The target is a carrier domain-containing protein from Streptomyces phaeoluteigriseus.

Target sequence: MNVEPSLTERRLIDEVIAPLLGFAPTELDRDLTELGVDSLKILHILDEAETLFAVEFAPSDLRTNLSVAGICAIIDRS

Starting nanobody, numbered sequentially along the chain: EVQLVESGGGVVQPGGSLRLSCVASRINFSSSSMAWYRQTPGNQRDWLATIFPDGKTYYADSVKGRFTVSRDNAKNTVYLQMNSLRPEDTALYYCRDPETDYWGQGTLVTVSS

The two are predicted to dock like this:
């Protein structure tokens, strides 16, 4: 994805994902597991995102593509 | 609207140090997270560091231990202290407020003999 990140994506990257991972992913539509992020880190990212955006992820949300863009799409629908 | 003005770039030799500044024209600067990025030609911008309103800092693995981010809320300013500079640190450096859709012109750092 070569378009500029949305507001939600910028906040998730700068304030959650990059601090937790030590780098910012550039492929925003790539599932985080494909970038080598383990399951515990993904759960940590989701927990922090719930706090940052005041949302709750449902179990059905976790069956979707868990990319930066995918997580942000769930946040924006809430 | 938010304006971010980066400064302090220049030419330094390997092993040298440089301090970058980012002045923000934002009313609620003290409640904002701020980040530093850099970009080399033909590549996407790389995240370097985030500083939170409470002063907590986080760094990319590539710069941890060499770069230090700090903030002065009274001056609406974020700093990036860069030590032990290497040729691969040569880049255009940007600060970012994640709540804006704005990249400034940046400040150029060249590490070369």
């Amino acid at each position: 994805m070569n378009v500029e990140p949305s507001l939600t994506e910028r906040r998730l990257i700068d304030e959650v994902i990059a601090p937790l991972l030590g780098f910012a992913p550039t492929e925003l539509d790539r599932d985080l597991t494909e970038l080598g992020v383990d399951s515990l880190k993904i759960l940590h990212i989701l927990d922090e995102a719930e706090t940052l955006f005041a949302v709750e992820f449902a179990p059905s949300d976790l069956r979707t593509n868990l990319s930066v863009a995918g997580i942000c799409a769930i946040i924006d629908r809430s | 609207e938010v304006q971010l003005v980066e400064s302090g770039g220049g030419v330094v030799q390997p092993g040298g140090s440089l301090r970058l500044s980012c002045v923000a024209s934002r009313i609620n600067f003290s409640s904002s997270s701020m980040a530093w990025y850099r970009q080399t030609p033909g590549n996407q911008r790389d995240w370097l560091a985030t500083i939170f309103p409470d002063g907590k800092t986080y760094y990319a693995d590539s710069v941890k231990g060499r770069f230090t981010v700090s903030r002065d809320n009274a001056k609406n300013t974020v700093y990036l202290q860069m030590n032990s500079l290497r040729p691969e640190d040569t880049a255009l450096y940007y600060c970012r407020d994640p709540e804006t859709d704005y990249w400034g012109q940046g400040t150029l750092v060249t590490v070369s003999s």

All structures and binding effects described here are computed predictions, and none should be taken as an experimental measurement.

## Variant 1: S33P

The swap S33P, in the binder's CDR1, is predicted to be highly damaging. The serine hydrogen-bonds to and rests against E15, in a helix of the target. Proline cannot donate that bond and also constrains the backbone, either of which may explain why no reliable binding pose emerges.

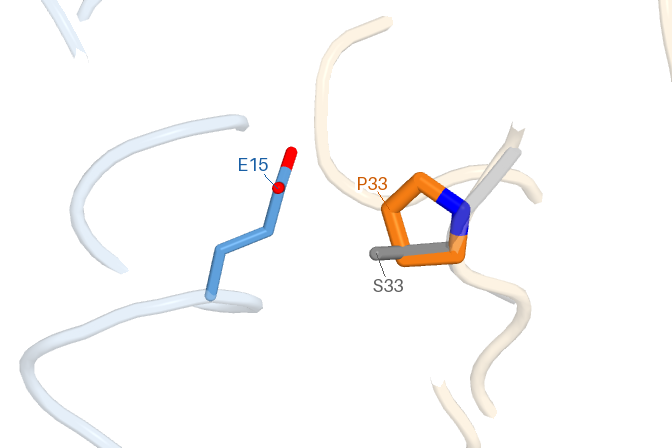
S33P laid onto the earlier pose near target E15, with the old side chain gray, the new one orange and target residues blue. Throughout, dashed lines are the polar contacts of just the one model drawn; the discussion ignores those that don't recur across predictions.

## Variant 2: R96K

With R96K in CDR3, predicted affinity is far lower. The arginine forms a salt bridge with target D14 and lies against target R10 despite their like charges. Lysine keeps the charge, yet the complex becomes uncertain, suggesting that arginine's reach or flat guanidinium group matters.

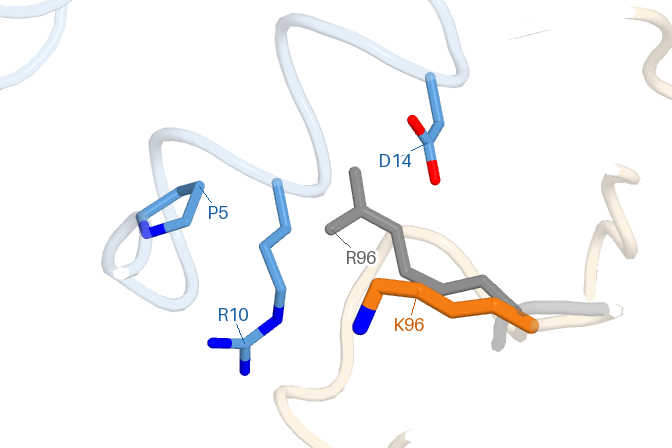
R96K laid onto the earlier pose, with target P5, R10 and D14.

## Variant 3: D101Y

D101Y, also in CDR3, comes out ahead in the prediction. The aspartate's salt bridge to target R10 gives way to a backbone hydrogen bond with that residue, and the tyrosine packs against target L7. Covering this leucine may be worth more than an ion pair, which must compete with water. The variant becomes the best design so far.

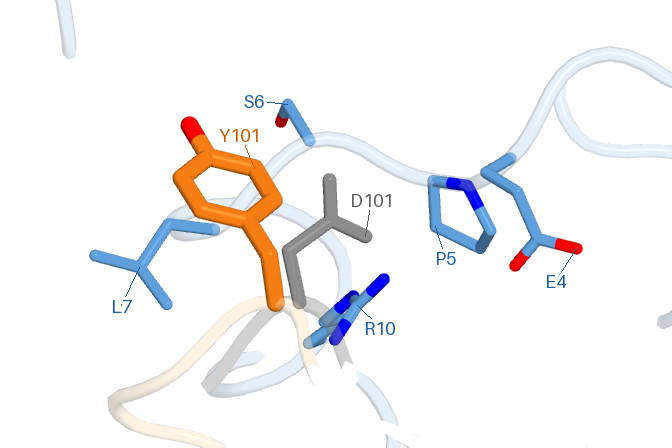
D101Y among target E4, P5, S6, L7 and R10.

## Variant 4: Y58V

The CDR2 swap Y58V gives a poorer predicted binder than the best design so far. The tyrosine rests on target P19, a favorable pairing of rings, while the shorter valine makes no lasting contact. Framework contacts also shift: binder Y37, for instance, trades its packing on target D14 for A18 and A24. Losing the ring plausibly unsettles this side of the interface.

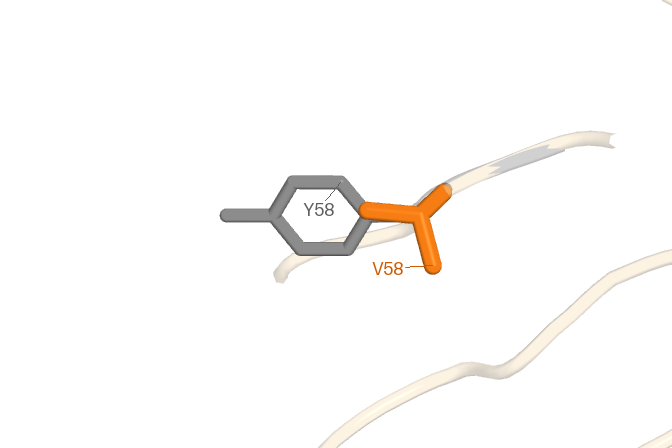
Y58V with the old binder laid onto the new pose and no target residue close enough to draw.

## Variant 5: S33V

S33V is expected to be a much weaker binder, and its placement on the target is uncertain. Valine is fairly small, but it is branched and lacks a hydroxyl to bond with target E15. A nonpolar group probably makes a poor neighbor for that carboxylate.

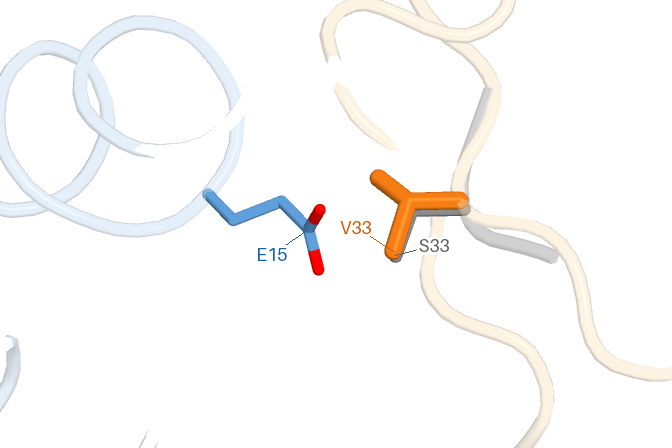
S33V laid onto the earlier pose beside target E15.

## Variant 6: Y59H

Y59H, in CDR2, is predicted to be tolerated, with essentially no change. The tyrosine only grazes target G22, and histidine has no persistent contact, so little seems to be at stake. The best design so far keeps Y59.

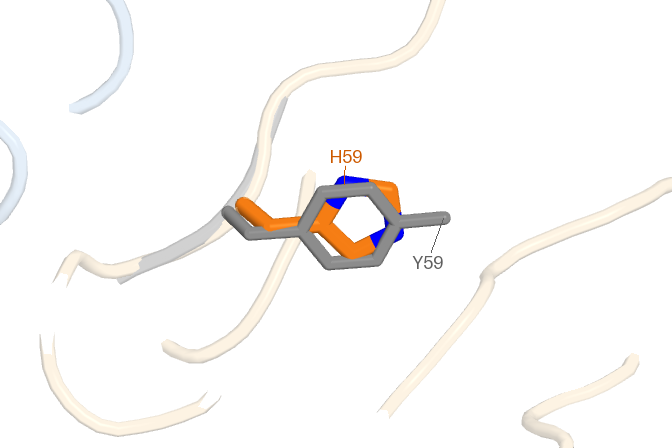
Y59H, with no target residue near enough to draw.

## Variant 7: F52N

Predicted affinity is much lower with F52N in CDR2. The phenylalanine lies against target E15, whose side chain offers nonpolar carbons as well as a charged tip. The smaller, polar asparagine yields no dependable pose, which suggests that the broad ring provides needed cover.

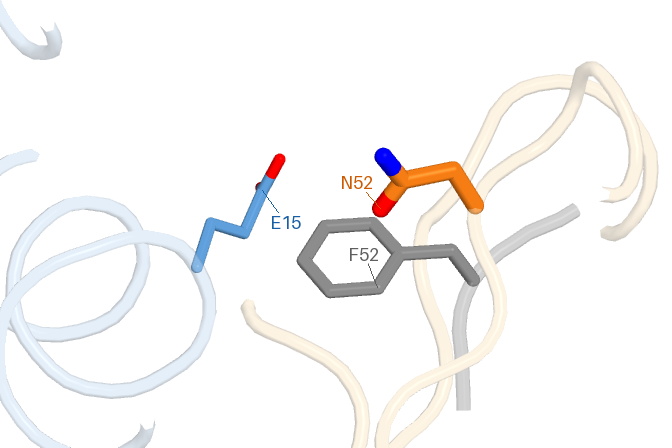
F52N beside target E15.

## Variant 8: S33K

S33K comes out far behind in the prediction. Lysine might seem a natural partner for target E15, but the binder adopts a different pose, with K33 hydrogen-bonding to the backbone of target L21 instead. The long side chain probably does not fit where serine does.

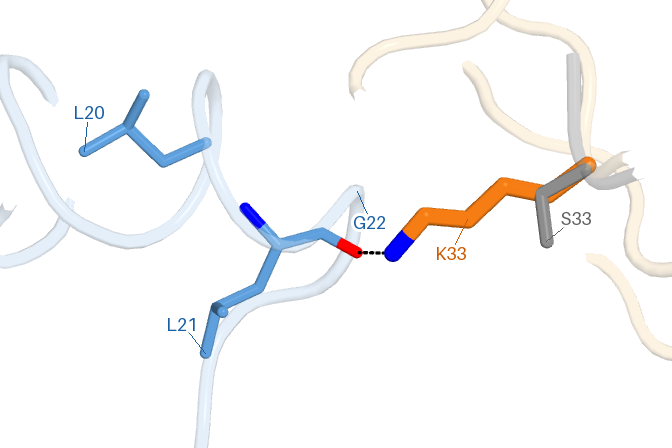
S33K with the old binder laid onto the new pose, near target L20, L21 and G22.

## Variant 9: T50F

The swap T50F in CDR2 is predicted to be severely damaging. Threonine hydrogen-bonds to the backbone of target D14. Phenylalanine cannot replace that bond and adds considerable bulk, and both changes may contribute to the loss of a well-defined complex.

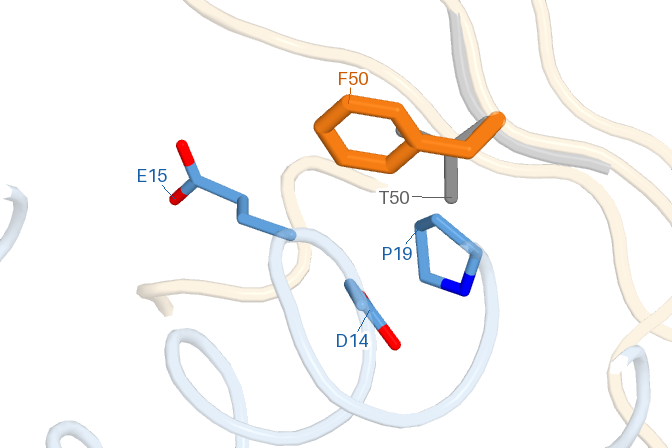
T50F laid onto the earlier pose, with target D14, E15 and P19.

## Variant 10: S33W

S33W is a far poorer predicted binder, with no trustworthy pose. Tryptophan can donate a hydrogen bond, but its large indole is unlikely to fit the place from which serine reaches target E15.

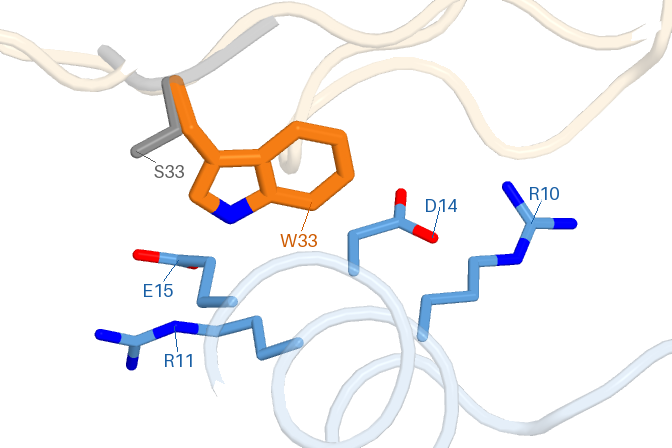
S33W laid onto the earlier pose, with target R10, R11, D14 and E15.

## Variant 11: P98R

With P98R in CDR3, the design is expected to bind much more weakly. The proline nestles against target R10, R11, D14 and E15 along one helix. Arginine leaves the pose unresolved, perhaps because it replaces a compact, rigid ring with a long, charged chain.

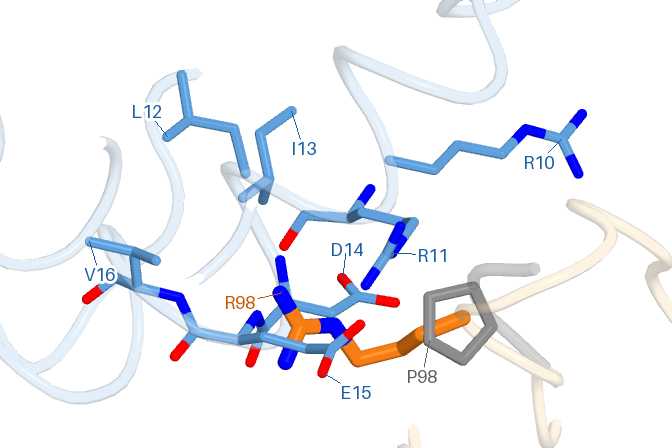
P98R laid onto the earlier pose, with target residues R10 through V16.

## Variant 12: Y59L

Y59L leaves predicted affinity about the same. The tyrosine's faint touch on target G22 goes, and leucine finds no regular partner. Together with the histidine result, this suggests that the side chain contributes little, and the swap is not carried forward.

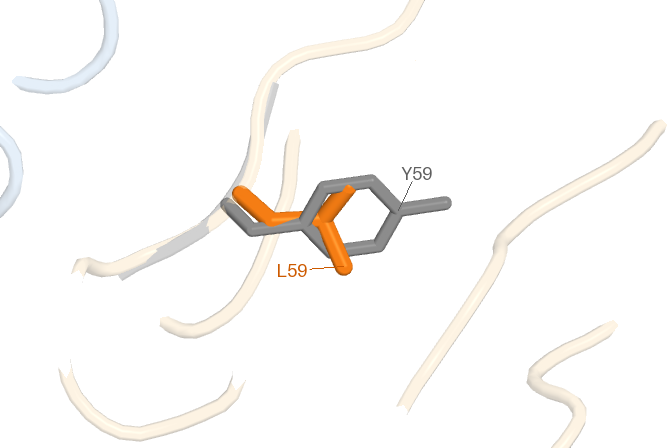
Y59L, with no target residue within drawing range.

## Variant 13: T100W

The CDR3 swap T100W is predicted to be advantageous. Tryptophan keeps the backbone hydrogen bond that threonine makes to target R10, and the neighboring binder Y101 now packs against target E4. The indole gains no contact of its own, so the benefit may be indirect, through the way the loop sits. The best design so far now carries both D101Y and T100W.

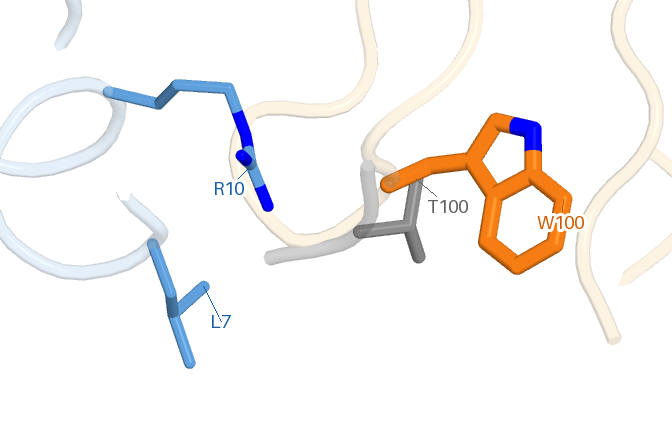
T100W near target L7 and R10.

## Variant 14: Y101D

Y101D, which restores the starting residue while keeping W100, comes out behind in the prediction. The aspartate regains its salt bridge with target R10, but the tyrosine's packing on target E4 is replaced by a close approach of negative charges. An uncharged ring again appears the better fit, and Y101 stays.

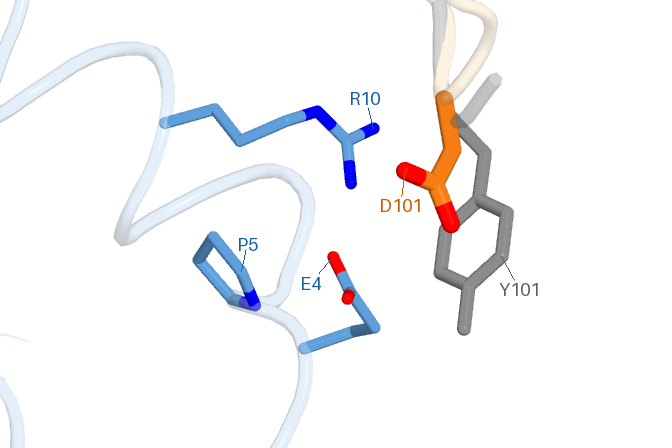
Y101D with target E4, P5 and R10.

## Variant 15: R96D

R96D is expected to be a far weaker binder. Aspartate forms a salt bridge with target R10, but it faces target D14 with a like charge where arginine had paired with it. Binder P98 also loses its hold on R10, and binder E99 leaves target L7. New contacts, including binder Y102 bonding to R10, apparently do not compensate. As with lysine, the result points to a specific fit between arginine and D14.

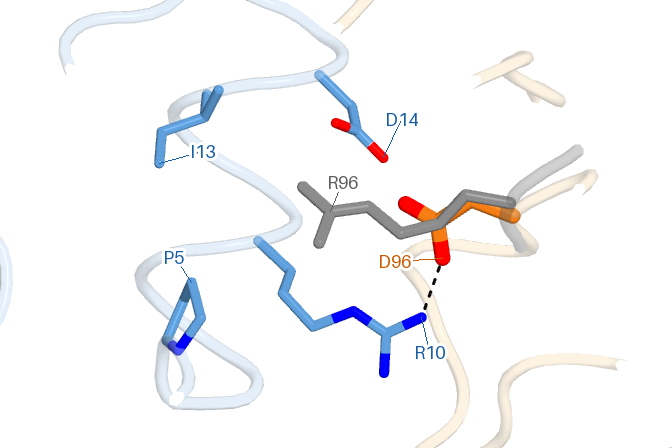
R96D with target P5, R10, I13 and D14.

## Variant 16: S33H

Predicted affinity is far lower for S33H, and the binder cannot be placed with certainty. Histidine is polar and could in principle bond to target E15, but it is much larger than serine. Taken together, the swaps here suggest a need for both small size and a hydrogen-bond donor.

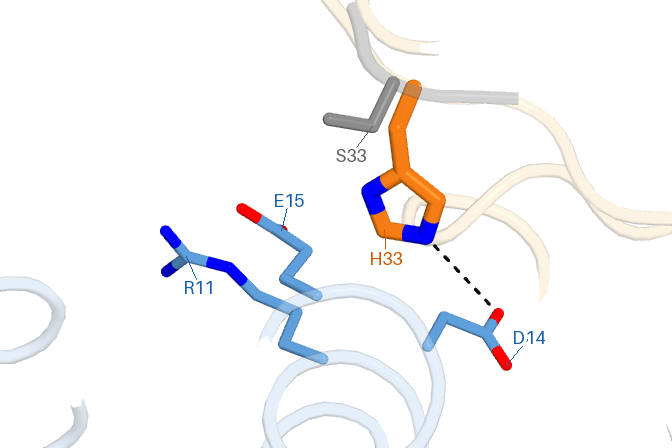
S33H near target R11, D14 and E15.

## Variant 17: P98E

P98E is predicted to be very damaging. In the best design so far, the proline packs against target R10, R11 and D14, and its backbone hydrogen-bonds to R10. Glutamate gives no convincing pose. Since arginine fares similarly, the trouble is probably more than the sign of the charge.

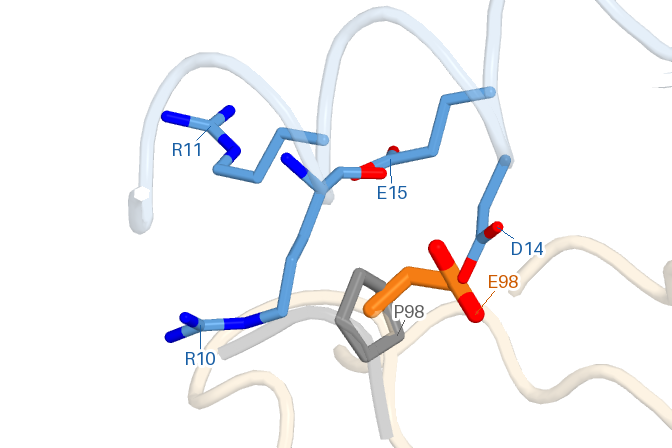
P98E laid onto the earlier pose, with target R10, R11, D14 and E15.

## Variant 18: P98D

P98D is likewise a much poorer predicted binder, without a settled pose. Shortening the acidic side chain does not help. A carboxylate is costly to shield from water and would lie near target D14, so it seems ill suited to the proline's packing role.

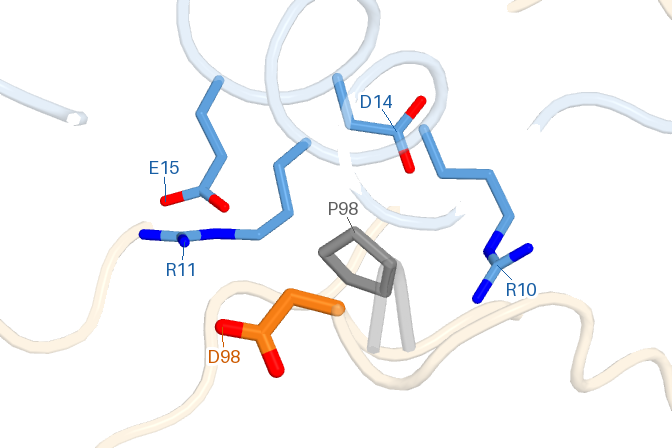
P98D laid onto the earlier pose, with target R10, R11, D14 and E15.

## Variant 19: P98A

P98A comes out behind in the prediction, though by less than the charged swaps. Alanine keeps the backbone hydrogen bond to target R10 and the packing on R10 and R11. However, it loses contact with target D14, and binder Y101 comes away from target E4. A small nonpolar residue seems to preserve part of the fit, while proline's ring fills the site better and may steady the loop.

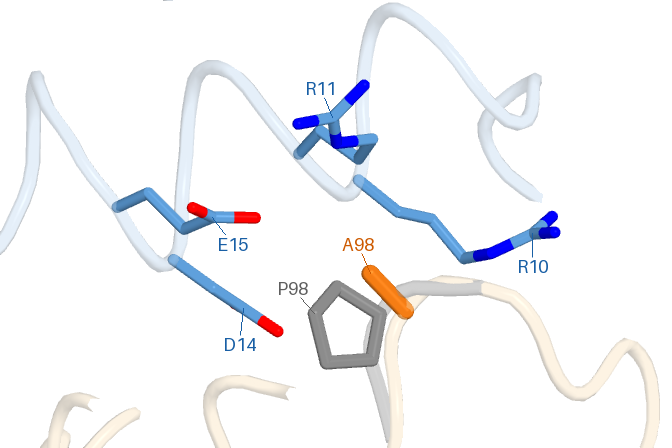
P98A with target R10, R11, D14 and E15.

## What this target wants from a binder

The best design overall carries D101Y and T100W. It is a far better predicted binder than the starting nanobody, and its interface is modelled with confidence.

Final sequence: EVQLVESGGGVVQPGGSLRLSCVASRINFSSSSMAWYRQTPGNQRDWLATIFPDGKTYYADSVKGRFTVSRDNAKNTVYLQMNSLRPEDTALYYCRDPEWYYWGQGTLVTVSS

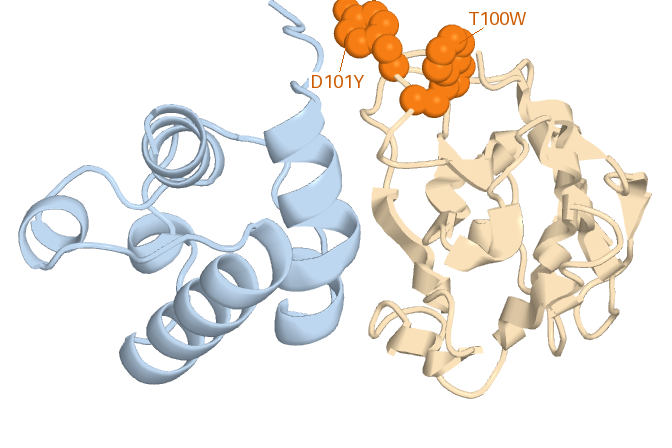
The whole final complex, with the target pale blue, the binder pale orange and the side chains that differ from the start as orange spheres.

The predictions favor a close fit around target R10, R11, D14 and E15. On the binder, that means a small hydroxyl-bearing serine at 33 and an aromatic ring at 52 against E15, threonine at 50 for the backbone of D14, arginine at 96 for its carboxylate, and proline at 98 against the helix. Tyrosine at 58 is favored for covering target P19. Binder Y37, Q44, W47 and D61 add framework contacts, with W47 spanning target A18 to A24, though none of these was varied.

The predicted gains come from aromatic residues in CDR3: tryptophan at 100, which keeps the backbone bond to target R10, and tyrosine at 101, which lies against target E4. Position 59 appears permissive. The predictions argue against extra bulk or a lost hydroxyl at 33 and 50, removing the rings at 52 and 58, lysine at 96, and charge at 98. They also disfavor aspartate at 96 or 101, where a salt bridge to R10 comes at the price of better contacts.